The target is a SUKH-3 domain containing protein from Streptomyces. Its binding site spans helix, strands and loops, mixing many acidic side chains with aromatic rings and exposed backbone.

Target sequence: MLTEAERREADELLASAGWYPGRDVSDRVPELVRFVVADLAAQECPVALSPAAEEFLKSYGFLDVEFPYDEGRTEHFNTCAKFCDDRAEEIRELSEGLQVPVFPVGWDSIEGGLAVIDPSGRFFYLHHTGFYYLGAELREAVIRLMNGRTEPAEEYYV

The starting design is a helical minibinder of 73 residues: SKPLEEVKEYVIEEVRKIRLIKDPEELKKAFEELEKEIREYLEARGMPKEAEKLIKGAKRVKKMFLKELIRQQ

A model of the two together, with the target as the first chain:
Amino acid sequence: MLTEAERREADELLASAGWYPGRDVSDRVPELVRFVVADLAAQECPVALSPAAEEFLKSYGFLDVEFPYDEGRTEHFNTCAKFCDDRAEEIRELSEGLQVPVFPVGWDSIEGGLAVIDPSGRFFYLHHTGFYYLGAELREAVIRLMNGRTEPAEEYYV
Amino acid sequence: SKPLEEVKEYVIEEVRKIRLIKDPEELKKAFEELEKEIREYLEARGMPKEAEKLIKGAKRVKKMFLKELIRQQ
């Protein structure tokens, strides 16, 4: 759960990236989805756009959310998941552990990880050291990435 | 296991330093050294499969960092 201050900070970061209530980029979503699906299908990892991922991308897709990070640096979380070209092994492994499919929805510049959403809208993170839980929605995911507060994805395996 | 968790923490700290490198060749060399350290430490402890997983992860993040450096001009 985010504190009130963390929620306000996340709201400000999203607004600065161009998000607003009612934002709708549905007309751009099919091309991004085709790109992601094609990249994974080429790796024998067919994925399907879930309702949760679709609803997320229609509102939050195509954002570059910038935030301050360690050493006074600005880092970003981008909701165009264009780095799927060699991630199928990780996606299969995470899906098998969770016992639900996941769909890629973003990546970050801090740790170079790929963010994925499951059918209930939970965010998971494919990191170079393992898989992690990022929270139940984007604001939580951004704050957890910014503060380094992640949990092992194994805590959510069935 | 405890050795694996210690290496993961070390890798996180080293990647944080490497991402500050602005010269692509220097960045590549830093990742090469990190990969060597991962292999030596974990293989000496009988964990070669875990070493290969972490090295694969390091190679993926190296690729992303290099792409971002090029994009930044």

The binder's helix 1 lies against target residues Tyr69, Arg73, Ile110, Glu111, His128 and Thr129. Its helix 3 meets the target's Phe83, Trp107 and Gly112 and an acidic stretch running from Asp86 to Glu93. All structures and changes in binding described here are computed, and none is measured.

## Trial 1: positions 54 and 60

Q: What happens if we change leucine 54 to phenylalanine and arginine 60 to lysine?

A: Computed binding goes down sharply, and the starting design remains the current lead. On helix 3, Leu54 rests against target Thr129, while Arg60 pairs with target Glu90 and hydrogen-bonds to the Asp86 backbone. The mutant cannot be placed reliably on the target, so contacts cannot tell us which mutation is responsible.

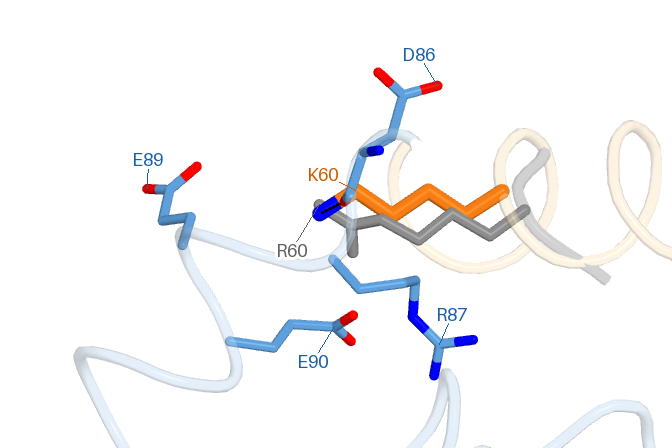
Arginine 60 to lysine is shown near target Asp86, Arg87 and Glu90, with the old side chain gray, the new one orange and target residues blue. The close-ups each come from a single predicted structure, whose polar contacts are dashed; the description keeps to bonds found in a majority of the models.

## Trial 2: position 19

Q: What about arginine 19 to lysine, on helix 1?

A: The predicted effect is strongly positive, and this becomes the current lead. Arg19 lies against target Arg73, a like charge, and hydrogen-bonds to the Ile110 backbone. Lys19 is still near Arg73 and keeps that bond, but adds a salt bridge to target Glu75 and a bond to the Ser109 backbone. Its compact charged tip probably fits this cluster of oxygens better.

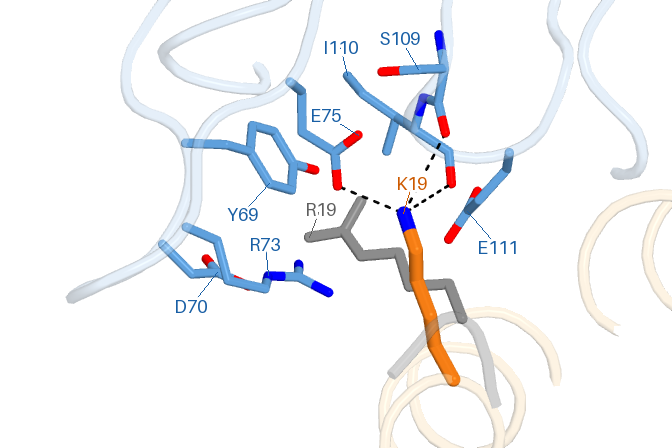
Arginine 19 to lysine is shown with target Arg73, Glu75, Ser109 and Ile110.

## Trial 3: positions 64 and 65

Q: How does helix 3 take methionine 64 to isoleucine with phenylalanine 65 to tryptophan?

A: Computed binding goes far down. Met64 lies along target Ser109, Glu111 and Gly112, whereas the shorter, branched isoleucine only grazes Gly112. Trp65 meets target Glu111 as Phe65 does. Lost reach at 64 is a plausible cause, though the two mutations are not separated.

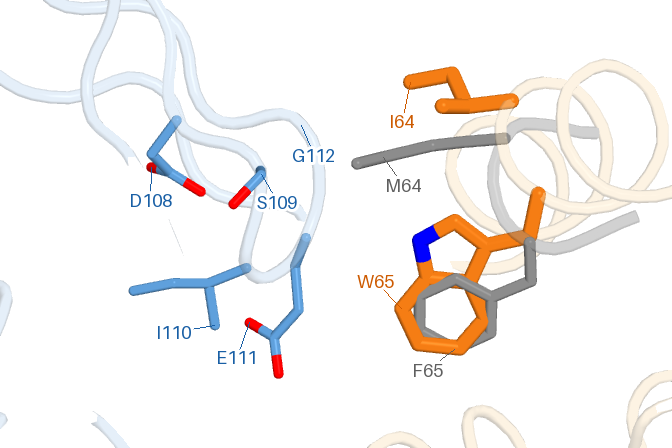
Methionine 64 to isoleucine and phenylalanine 65 to tryptophan appear beside target Asp108 through Gly112.

## Trial 4: positions 19 and 56

Q: Which way do lysine 19 to glutamate and lysine 56 to glutamine move the design?

A: The predicted effect is negative. Glu19 forms a salt bridge with target Arg73 but gives up Glu75 and the backbone bonds to Ser109 and Ile110. Position 56 loses only a faint touch on target Asp86. The lysine's network seems worth more than relief from a neighboring like charge.

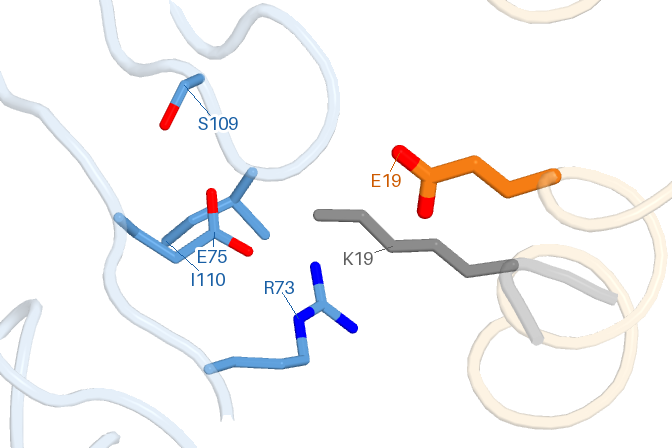
Lysine 19 to glutamate is drawn with target Arg73, Glu75, Ser109 and Ile110.

## Trial 5: positions 65 and 67

Q: What do you expect from phenylalanine 65 to tyrosine with lysine 67 to glutamate?

A: Computed binding goes up, and both mutations join the current lead. Phe65 leans on target Glu111, while tyrosine, with its added hydroxyl, hydrogen-bonds to the target's Ile110 backbone. Position 67 has no lasting contact before or after. Elsewhere, binder Arg16 and Arg60 gain salt bridges to target Asp70 and Asp86 respectively, so the gain may have several sources.

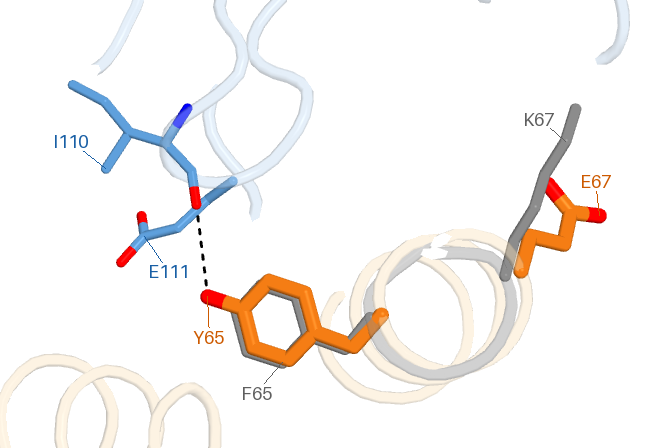
Phenylalanine 65 to tyrosine and lysine 67 to glutamate are shown with target Ile110 and Glu111.

## Trial 6: positions 19 and 65

Q: What if we now change lysine 19 to arginine and tyrosine 65 to phenylalanine?

A: The predicted effect is strongly negative. Arg19 keeps the salt bridge to target Glu75, but neither position now hydrogen-bonds to the backbone of the target's Ser109–Ile110 loop, and Phe65 only skims Ile110 and Glu111. Keeping the charge and the ring is apparently not enough.

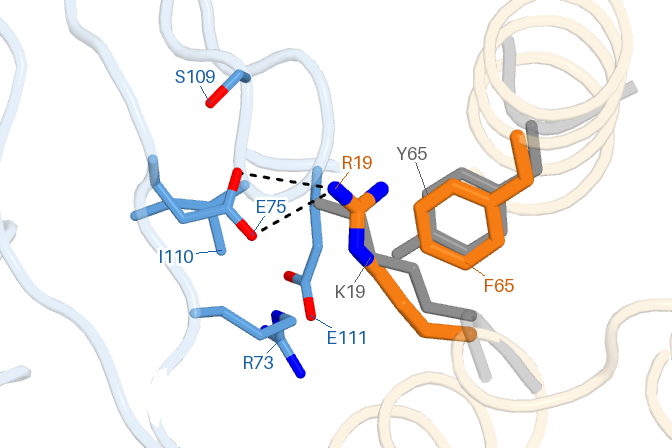
Lysine 19 to arginine and tyrosine 65 to phenylalanine appear with target Glu75, Ser109, Ile110 and Glu111.

## Trial 7: positions 8 and 65

Q: Where do lysine 8 to methionine and tyrosine 65 to tryptophan take us?

A: Computed binding goes down steeply. On helix 1, Met8 still touches target Thr129 but cannot make lysine's hydrogen bond to its backbone. Trp65 rests on target Glu111 without tyrosine's bond to Ile110. Both mutations remove a bond to the target's backbone, and either loss could matter.

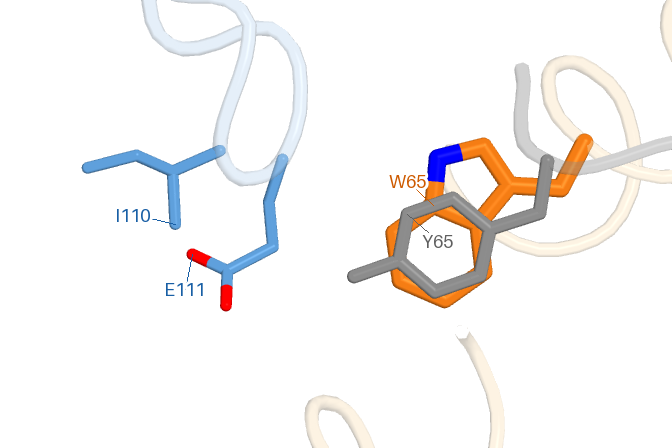
Tyrosine 65 to tryptophan is shown beside target Ile110 and Glu111.

## Trial 8: position 8

Q: Does lysine 8 to arginine make a difference?

A: Yes, the predicted effect is negative. Both side chains are positively charged, lie against target Thr129 and hydrogen-bond to its backbone. The contacts do not explain the preference for lysine.

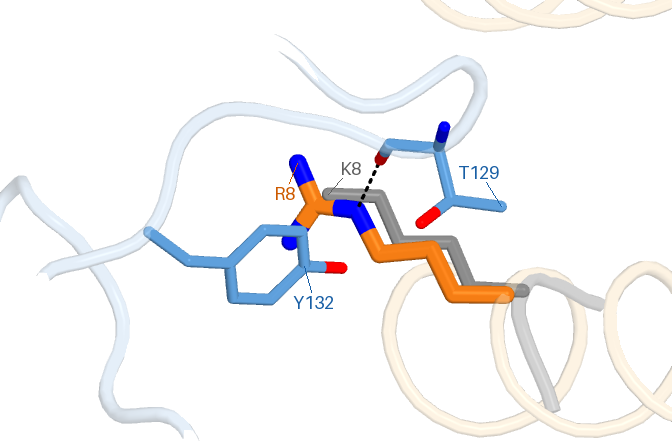
Lysine 8 to arginine is drawn with target Thr129 and Tyr132.

## Trial 9: positions 15 and 60

Q: What comes of valine 15 to aspartate with arginine 60 to lysine?

A: Computed binding goes down a long way. Val15, on helix 1, sits against target Glu111 and His128, and Arg60 bridges to target Asp86 and Glu90. No dependable model of the mutant complex emerges. An aspartate near Glu111 could be repelled, but Lys60, shared with trial 1, is also a suspect.

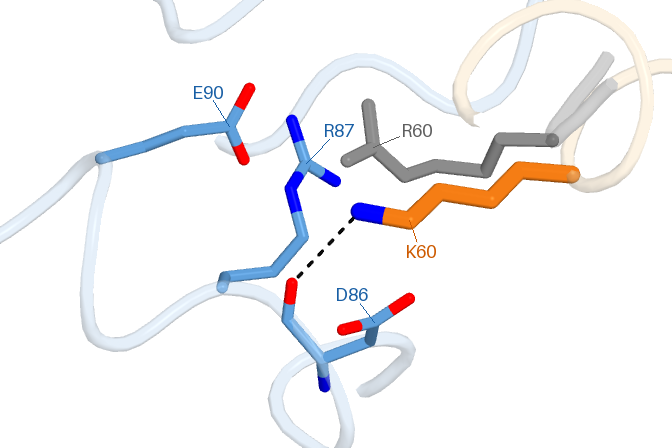
Arginine 60 to lysine appears with target Asp86, Arg87 and Glu90.

## Trial 10: position 53

Q: How does lysine 53 to proline fare?

A: Its predicted effect is negative. The salt bridge to target Glu93 disappears, leaving a glancing contact with target His128. Proline also lacks a backbone amide hydrogen and may unsettle helix 3.

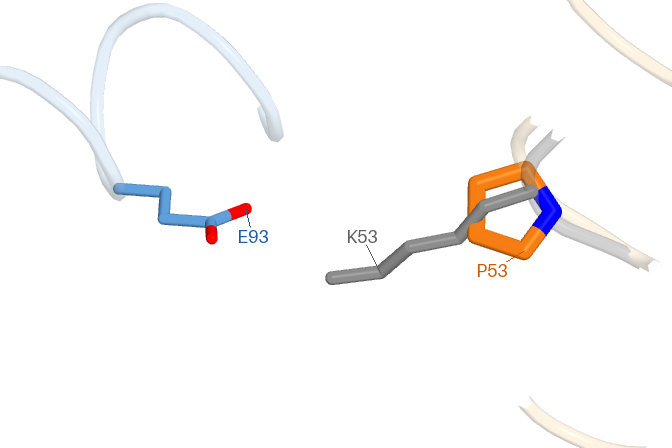
Lysine 53 to proline is shown with target Glu93.

## Trial 11: positions 56 and 64

Q: What follows from lysine 56 to arginine with methionine 64 to phenylalanine?

A: Computed binding goes up, and the current lead takes on both mutations. Either residue at 56 merely brushes target Glu89. Phe64 keeps methionine's contacts with target Phe83, Ser109, Glu111 and Gly112 and adds Trp107, while binder Lys63 gains a salt bridge to target Asp85. A ring among aromatic neighbors is the likelier explanation, although it is not tested alone.

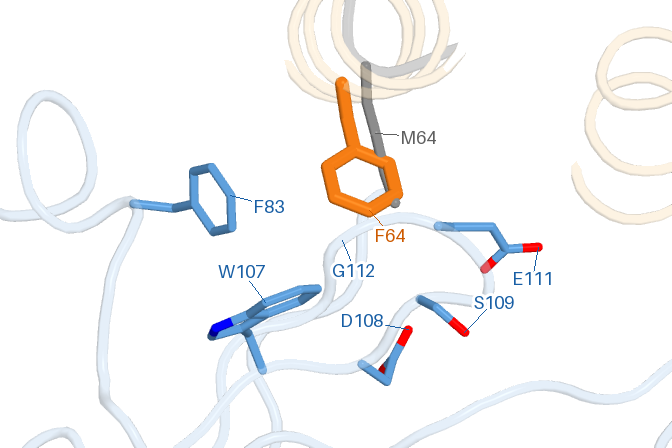
Methionine 64 to phenylalanine is drawn among target Phe83, Trp107, Ser109, Glu111 and Gly112.

## Trial 12: positions 20 and 60

Q: What is your guess for leucine 20 to phenylalanine with arginine 60 to proline?

A: The predicted effect is large and negative. Position 20 loses its light touch on target Arg73. Pro60 meets target Phe83 but forfeits the salt bridges to Asp86 and Glu90, and the binder settles differently on the target. Lost charge pairing and a proline within helix 3 may both contribute.

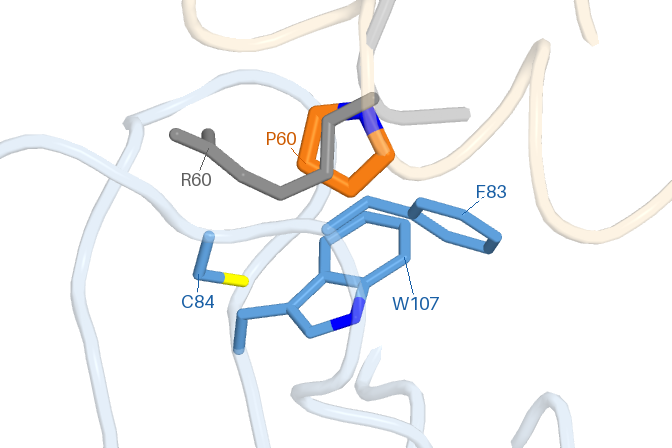
Arginine 60 to proline is shown near target Phe83, Cys84 and Trp107, with the old binder laid onto the new pose.

## Trial 13: positions 60 and 65

Q: And arginine 60 to aspartate with tyrosine 65 to asparagine?

A: Computed binding goes down heavily. Asp60 puts a negative charge beside target Glu90, where arginine makes a salt bridge. Tyr65, which in the current lead rests on target Glu111, gives way to a short side chain with no stable contact. Binder Lys19 also loses its links to target Glu75 and Ser109, so the disturbance seems to reach helix 1.

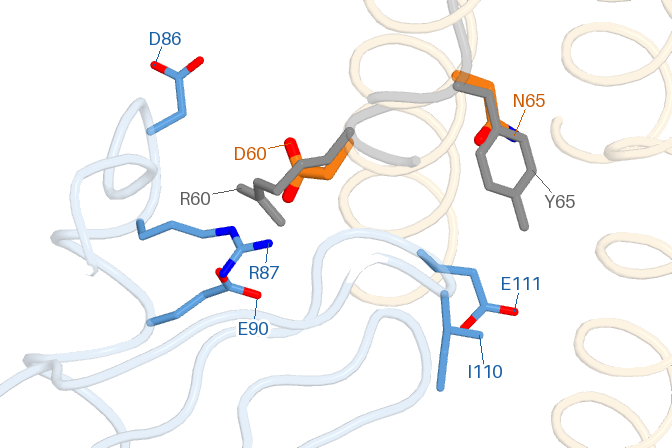
Arginine 60 to aspartate and tyrosine 65 to asparagine appear with target Asp86, Glu90, Ile110 and Glu111.

## Trial 14: position 63

Q: What does lysine 63 to arginine do?

A: Computed binding is essentially unchanged, and the current lead keeps Lys63. On helix 3, lysine pairs with target Asp85, and arginine reaches Asp86 too. The extra bridge may add little because binder Arg60 already engages that aspartate.

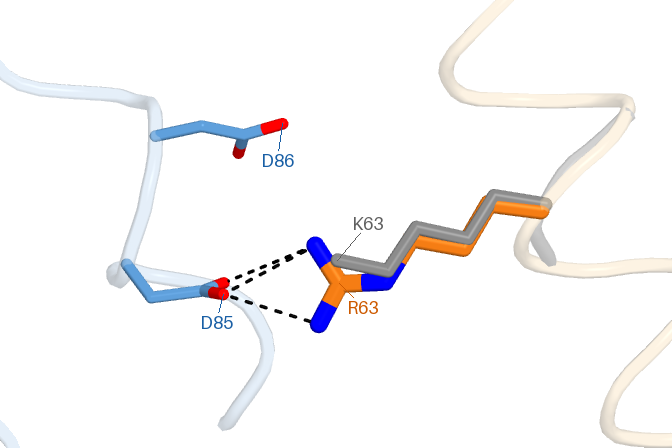
Lysine 63 to arginine is shown with target Asp85 and Asp86.

## Trial 15: positions 16 and 64

Q: How do arginine 16 to tryptophan and phenylalanine 64 to serine turn out?

A: Their predicted effect is strongly negative. On helix 1, Trp16 lies against target Tyr69, Arg73 and Ile110, but lacks arginine's hydrogen bond to Tyr69 and salt bridge to Asp70. Ser64 bonds to the target's Gly112 backbone while leaving Phe83 and Trp107 behind. The new contacts apparently cannot replace the old.

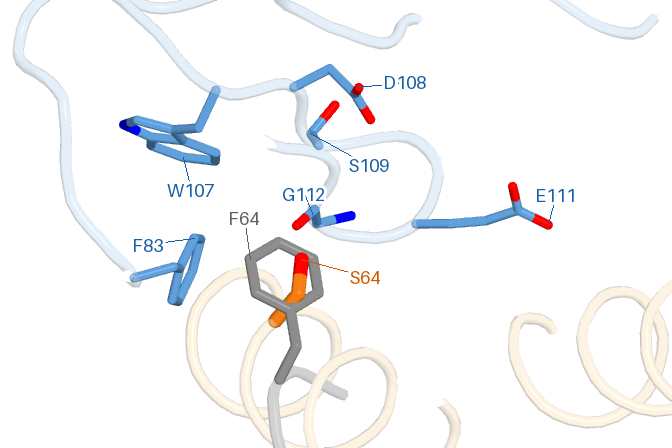
Phenylalanine 64 to serine is drawn with target Phe83, Trp107 and Gly112.

## Trial 16: position 15

Q: What happens with valine 15 to glutamate?

A: Computed binding goes down sharply. Valine fits against target Glu111 and His128. Glutamate hydrogen-bonds to His128 but brings its negative charge close to Glu111. Repulsion and the cost of shielding a charge from water probably outweigh the new bond.

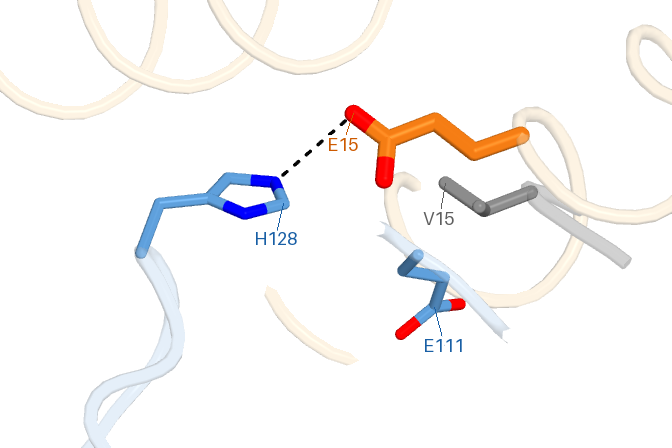
Valine 15 to glutamate is shown beside target Glu111 and His128.

## What the target wants

The best design is that of trial 11, with computed binding far above the start. It carries arginine 19 to lysine, lysine 56 to arginine, methionine 64 to phenylalanine, phenylalanine 65 to tyrosine and lysine 67 to glutamate.

Final sequence: SKPLEEVKEYVIEEVRKIKLIKDPEELKKAFEELEKEIREYLEARGMPKEAEKLIRGAKRVKKFYLEELIRQQ

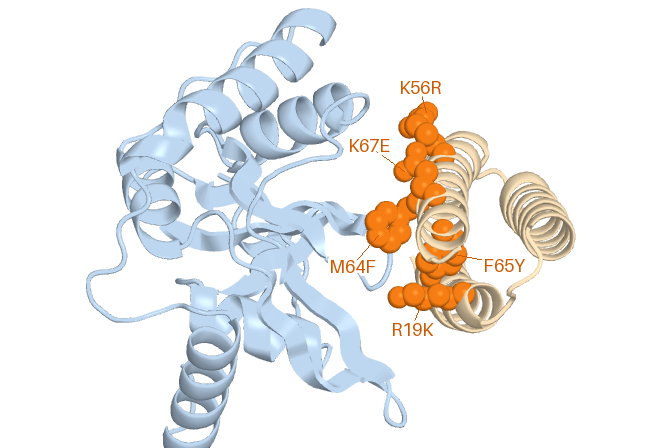
The whole final complex is shown with the target pale blue, the binder pale orange and side chains that differ from the start as orange spheres.

On helix 1, the predictions favor lysine at 19, joining target Glu75 to the Ser109–Ile110 backbone, and lysine at 8, bonding to the backbone of target Thr129. Arginine does worse at both. Position 15 suits a small nonpolar side chain against target Glu111 and His128. Arginine at 16 complements target Tyr69 and Asp70, though it is changed only in a pair.

On helix 3, they favor positive side chains at 53, 60 and 63 facing the acidic stretch, phenylalanine at 64 against target Phe83 and Trp107, and tyrosine at 65 beside target Ile110 and Glu111. The evidence for 60, 64 and 65 comes from paired mutations, and Arg56 and Glu67 may simply be passengers.

The predictions argue against acidic residues at 15, 19 and 60, prolines in helix 3, shorter side chains at 64 and 65, and swaps that give up the hydrogen bonds from Lys8 and Lys19 to the target's backbone.